# A nanobody against a cupin from Constantimarinum furrinae

A methionine on a β-strand sits in the middle of this binding site, with leucine and phenylalanine beside it and charged residues at the rim. The target is a cupin type-2 domain-containing protein from Constantimarinum furrinae, and the binder is a nanobody (VHH).

Target sequence: MFEIKNTIKNTECIGLTMVKLTQEKKYEILLIVLEKGQSFPPHSSLRNTLLIMLEGNVKFNINSERYTLGKNQIFEFPAKINHDVLANGNSKFLIIR

Starting nanobody: QVQLQESGGGSVQAGGSLKLSCAASGRTFSTYIVGWFRQAPGQDREFVATITSGGSPLYADSVKGRFTISRDNAKNTGYLQMNSLKPEDTAVYYCAASLDLLSLLLAEDWYWGQGTQVTVSS

Here is the predicted structure of the unmutated complex.
Amino acid sequence: MFEIKNTIKNTECIGLTMVKLTQEKKYEILLIVLEKGQSFPPHSSLRNTLLIMLEGNVKFNINSERYTLGKNQIFEFPAKINHDVLANGNSKFLIIR
Amino acid sequence: QVQLQESGGGSVQAGGSLKLSCAASGRTFSTYIVGWFRQAPGQDREFVATITSGGSPLYADSVKGRFTISRDNAKNTGYLQMNSLKPEDTAVYYCAASLDLLSLLLAEDWYWGQGTQVTVSS
Repeated sequence: MFEIKNTIKNTECIGLTMVKLTQEKKYEILLIVLEKGQSFPPHSSLRNTLLIMLEGNVKFNINSERYTLGKNQIFEFPAKINHDVLANGNSKFLIIR
Repeated sequence: QVQLQESGGGSVQAGGSLKLSCAASGRTFSTYIVGWFRQAPGQDREFVATITSGGSPLYADSVKGRFTISRDNAKNTGYLQMNSLKPEDTAVYYCAASLDLLSLLLAEDWYWGQGTQVTVSS
């Protein structure tokens, strides 16, 4: 049976919420939901990462550079490089890695 | 591999304080992200707090302002200072370590301790 999943639509922007949407052998897809003003602290990923903005607006800091990301933008960043994220408004984005 | 042992649990009245410790052995502790989770009877494990290798903390909303996570890399030990305790904080508290923050927040592929019981009576 094929099913429509409404996870992205139905996840409210309360604090920091993370939901694994799928896990495959070569990649995973995570939904990240941030309430305005919420942040990820400086950290790195063990894998090269693709970020796809779905809603809202975030400030992404990496290598002492700041990027403002909004709806429908894609941002790639390498493994093992520290970065942080601050939600300028209620935001939803995907992490593929 | 890293091995983790929690300590510092016990019984306390509501409004009281406890400080949990997470002693690590094996690999270099300073490279790991350290986290605390808890599990009450009949419930799934719940994220409590994490501290990156660089010392940046992140807290669950339910404990912000009451709990403080810290680490002492020279002693290979993480800490959770728990103040203003409530009966709903009653749980087994688990220390965890991971090299990846997102994996930590998903409670996946972590090294876990055996847990320490915290009981808060009203």

Numbering runs sequentially along each chain and follows no antibody scheme. All structures and mutational effects here come from computation, not experiment.

At the start, CDR3 leucines L102, L105 and L106 surround that methionine, the target's M18, while L101 lies against target F40, P41 and H43. Binder D100 and E108 form salt bridges with target R97 and K20 respectively, and CDR2 meets target P41. Each mutant is made from the running best and compared with it.

## The M18 patch and the K20 rim

The double mutant L106W with E108K ranks far worse than the start. Binder L106 originally rests on target M18 and L30, and E108 pairs with target K20 while lying near E28. The mutant has no reliable binding pose. Both the bulky indole and a positive charge facing K20 could contribute.

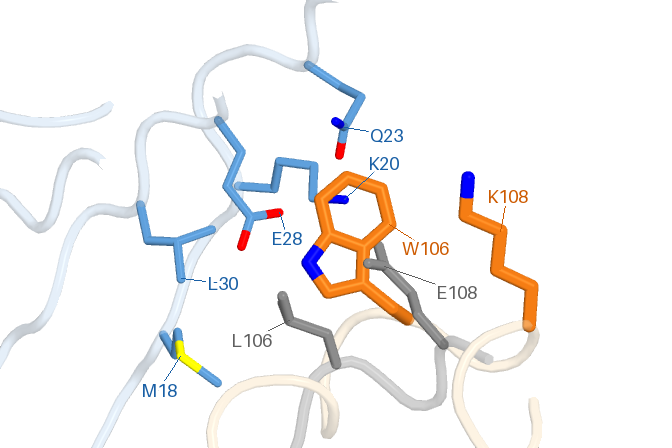
L106W and E108K near target M18, K20, E28 and L30, with old side chains gray, new ones orange and target residues blue. Here and below, any dashes link polar atoms that lie close in one sampled model; the text goes by what most predictions agree on, which may be fewer bonds.

Combining L106P with E108H is predicted to be very damaging. The same contacts are at stake, and again no trustworthy complex emerges. Proline restricts the backbone and histidine cannot replace a negative charge, though their effects are not separated here.

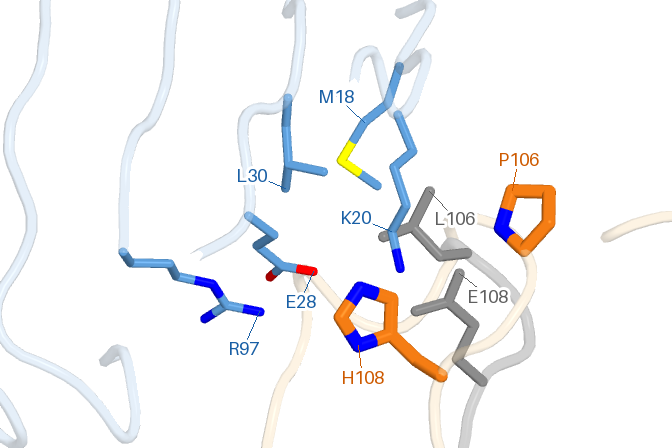
L106P and E108H beside target M18, K20, E28 and L30.

L106Y alone is strongly disfavored by the calculation. Its placement is uncertain even with binder E108 intact, so a change at 106 is enough to do harm. The space over target M18 and L30 probably suits leucine better than a large aromatic ring.

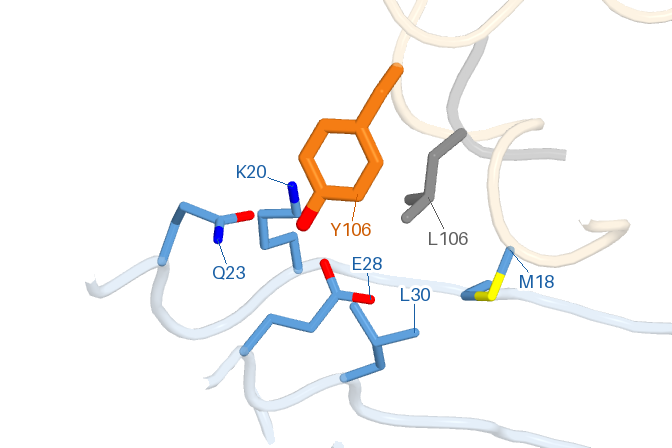
L106Y with target M18, K20 and L30.

With L105G, predicted affinity is much lower. The leucine covers target M18 and F40, whereas the glycine mutant cannot be placed with confidence. Removing the side chain likely sacrifices hydrophobic burial and loosens the loop.

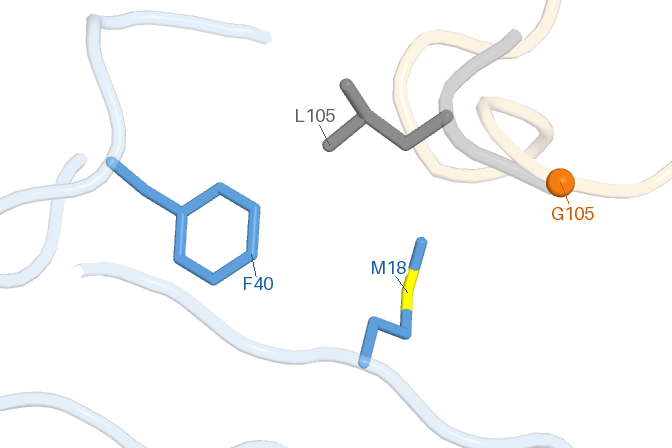
L105G next to target M18 and F40.

## The R97 edge and the surface around F40 and P41

D100T is predicted to be very harmful. Besides pairing with target R97, the aspartate touches target L46 and hydrogen-bonds to its backbone. Threonine gives no dependable pose, plausibly in part because a neutral, branched side chain cannot supply the salt bridge.

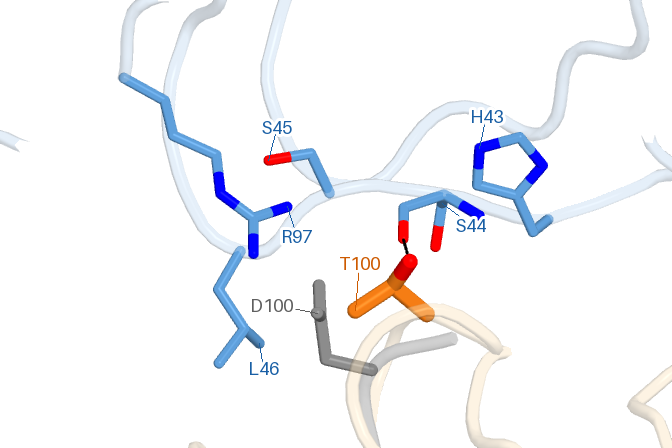
D100T alongside target S45, L46 and R97.

In CDR2, L58Y ranks far below the running best. Leucine fits against target L16 and P41, but the tyrosine mutant's binding mode is unresolved. A rigid ring may be awkward in this spot.

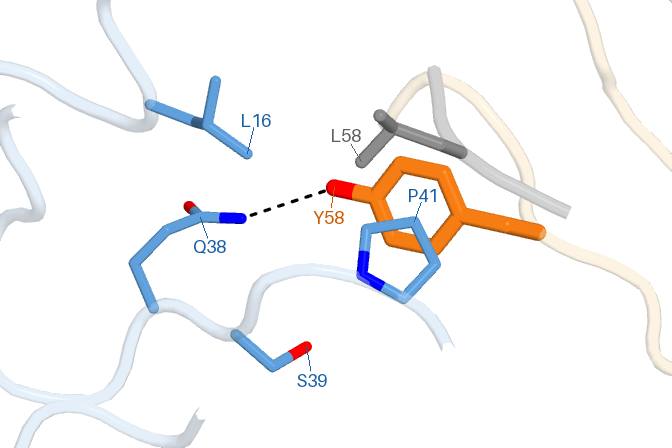
L58Y near target L16, S39 and P41.

The calculation heavily disfavors L105K. No convincing arrangement replaces the leucine's contacts with target M18 and F40, probably because burying a charge on this nonpolar surface is costly. The starting design remains the running best.

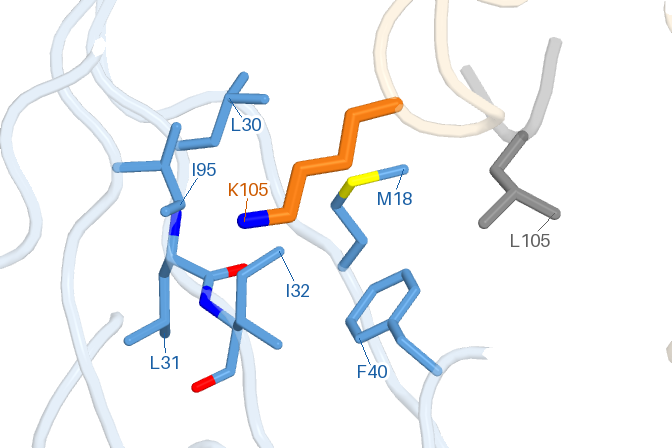
L105K facing target M18, L30 and F40.

## The charged pair E28 and R97

S103H is predicted to be advantageous and joins the running best. Serine only grazes target R97, while histidine reaches target E28, lying against it and forming a hydrogen bond. Binder L99 and D100 lose their contacts with target L46, including the backbone hydrogen bond, so the new interaction appears to outweigh them.

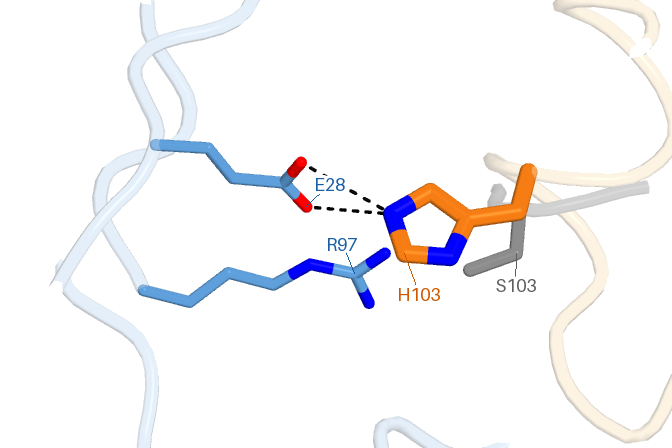
S103H with target E28 and R97.

On this background, D100E ranks much worse. Aspartate holds the salt bridge to target R97, and glutamate leaves the complex poorly defined. Since the charge is unchanged, side-chain length seems to matter too.

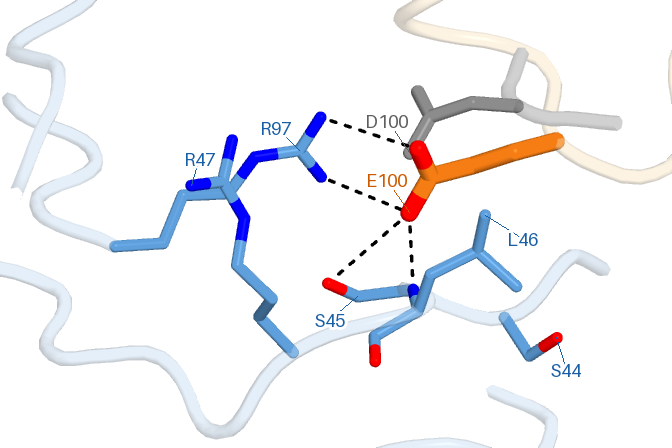
D100E beside target S45, L46 and R97.

## CDR2 and the P41 loop

Predicted affinity is lower for T52V. Threonine sits against target P41, whereas the similarly shaped valine only brushes P42. Binder L99 regains contact with target L46, but that does not compensate. The threonine hydroxyl may help position CDR2.

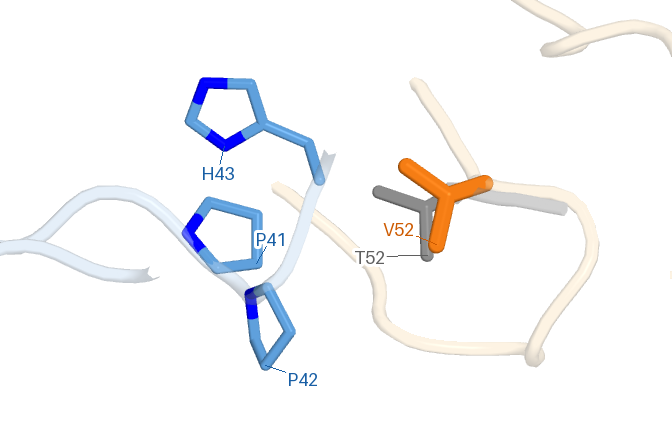
T52V near target P41, P42 and H43.

Together, L58M and W110D are favored by the calculation, and both are carried forward. Methionine touches target P41 as leucine did, and neither residue at 110 makes lasting contact with the target. Binder E108 no longer lies close to target E28, which may ease repulsion. Neither mutation can be credited alone.

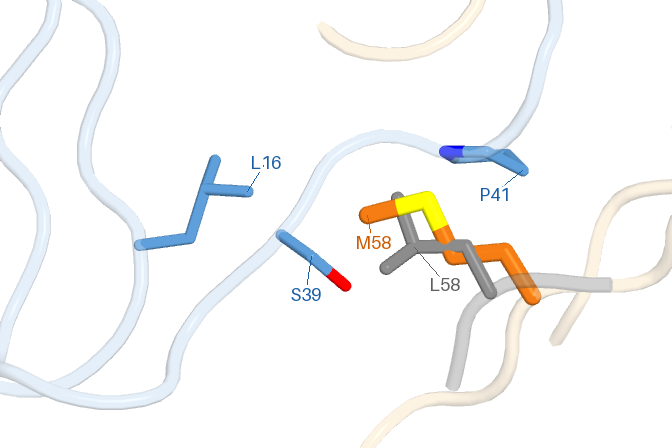
L58M beside target L16, S39 and P41.

## The flanks of CDR3

S98V is predicted to be harmful and is dropped. Neither serine nor valine engages the target consistently, so the contacts do not explain the result.

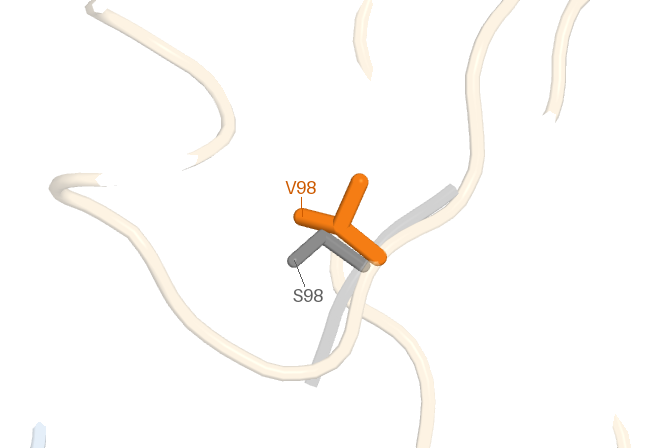
S98V, with no target residue near enough to draw.

D109P ranks better and becomes part of the running best. This position also lacks a stable target contact before and after. Proline might stiffen CDR3 in a useful shape, but the contacts offer no evidence for that.

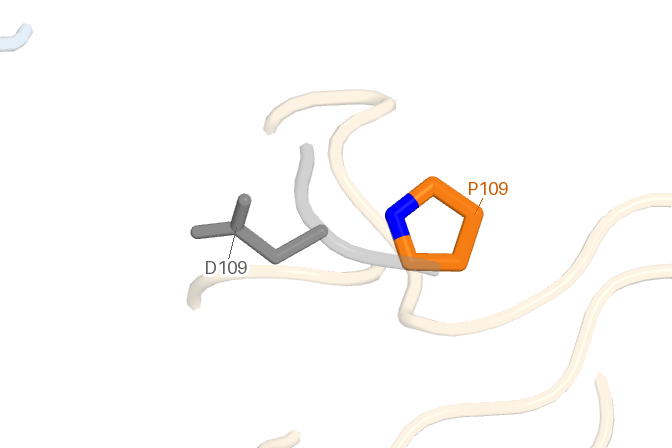
D109P, with no target residue within drawing range.

## The hydrophobic center and its neighboring loop

L102R is predicted to be severely damaging. Leucine nestles among target M18, L30, F40 and R97. Arginine keeps the first three contacts and hydrogen-bonds to target H43, but brings its positive charge close to R97. Elsewhere, binder L101 gains contact with target F40, and binder H103 loses its packing against E28. Repulsion and charge burial probably outweigh the gains.

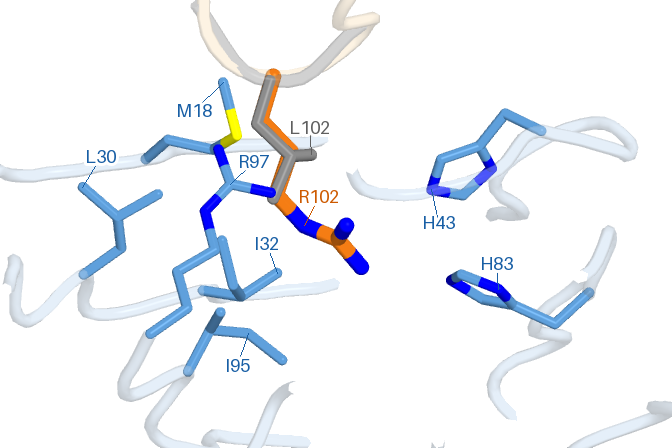
L102R among target M18, L30, H43 and R97.

For L102Y, predicted affinity is far lower. Tyrosine retains all of leucine's partners, adds target I32 and H43, and hydrogen-bonds to the latter. Binder L101 picks up target F40, while binder L106 shifts from target L30 to V19. The added contacts do not account for the loss; the ring may crowd the site and displace its neighbors.

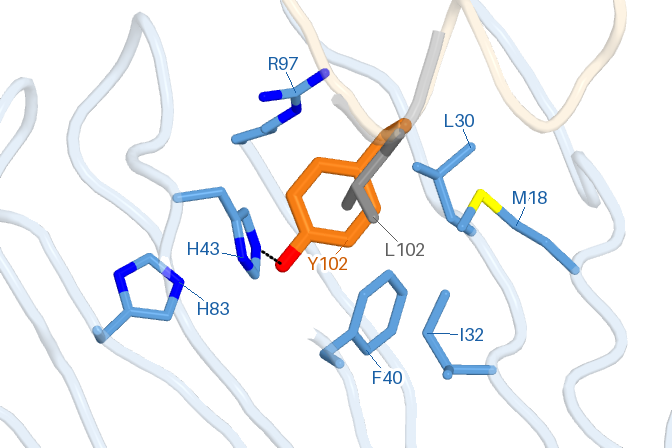
L102Y among target M18, L30, I32, F40 and H43.

Pairing D100E with L101M is strongly disfavored. Here glutamate keeps the salt bridge to target R97, touches S45 and L46, and hydrogen-bonds to the L46 backbone. Methionine at 101 keeps target H43 but loses P41. That loss may matter, although D100E already ranks poorly alone on an earlier background, so the blame cannot be pinned on L101M.

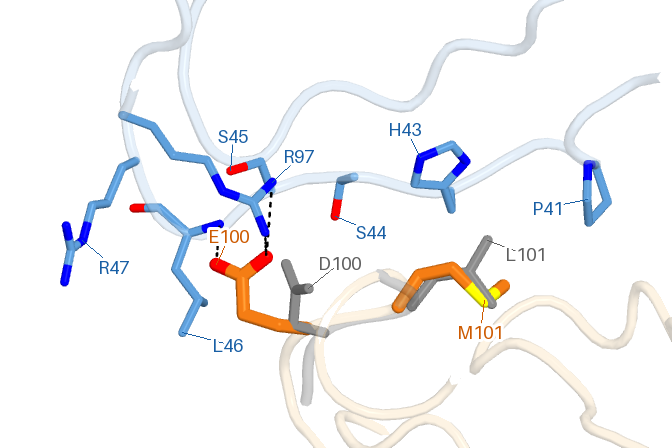
D100E and L101M with target P41, H43, S45, L46 and R97.

The mutant carrying M58Y and L105V ranks far worse. Tyrosine keeps methionine's contact with target P41 and adds L16, while the shorter valine holds target M18 but no longer reaches F40. Either could be responsible, given the earlier results for tyrosine at 58 and for replacing L105.

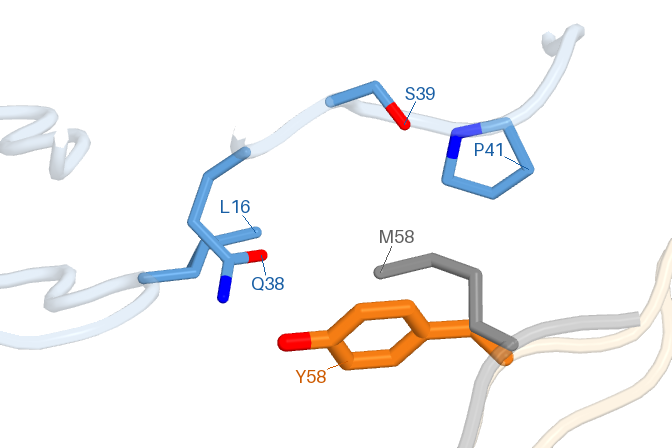
M58Y near target L16, S39 and P41.

## The whole interface

The best design overall carries L58M, S103H, D109P and W110D. It ranks far better than the start, and its interface is predicted with confidence.

Final nanobody: QVQLQESGGGSVQAGGSLKLSCAASGRTFSTYIVGWFRQAPGQDREFVATITSGGSPMYADSVKGRFTISRDNAKNTGYLQMNSLKPEDTAVYYCAASLDLLHLLLAEPDYWGQGTQVTVSS

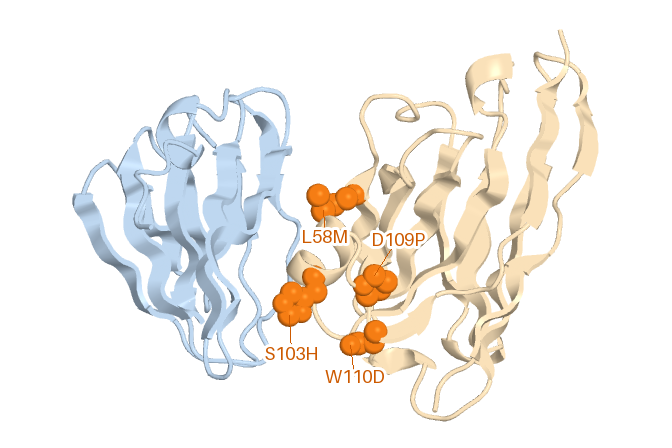
The final complex, with the target pale blue, the binder pale orange and side chains that differ from the start as orange spheres.

The predictions favor a core of leucines at binder positions 102, 105 and 106, covering the patch formed by target M18, L30 and F40, with L101 against target P41 and H43. Around it they favor matched polar partners: aspartate at 100 for target R97 and histidine at 103 for target E28. Binder E108 retains its salt bridge to K20, though no mutant tests it alone.

In CDR2, threonine is preferred to valine at 52, and leucine or methionine suits 58, which joins binder S56 against target P41. Away from direct contact, the calculation favors serine over valine at 98, proline at 109, and aspartate at 110 when introduced together with M58.

The predictions argue against aromatic rings, positive charges or shortened side chains in the leucine core, against tyrosine at 58, and against lengthening or neutralizing D100. On this target, a side chain of fitting size and polarity is expected to do more than one that simply adds contacts.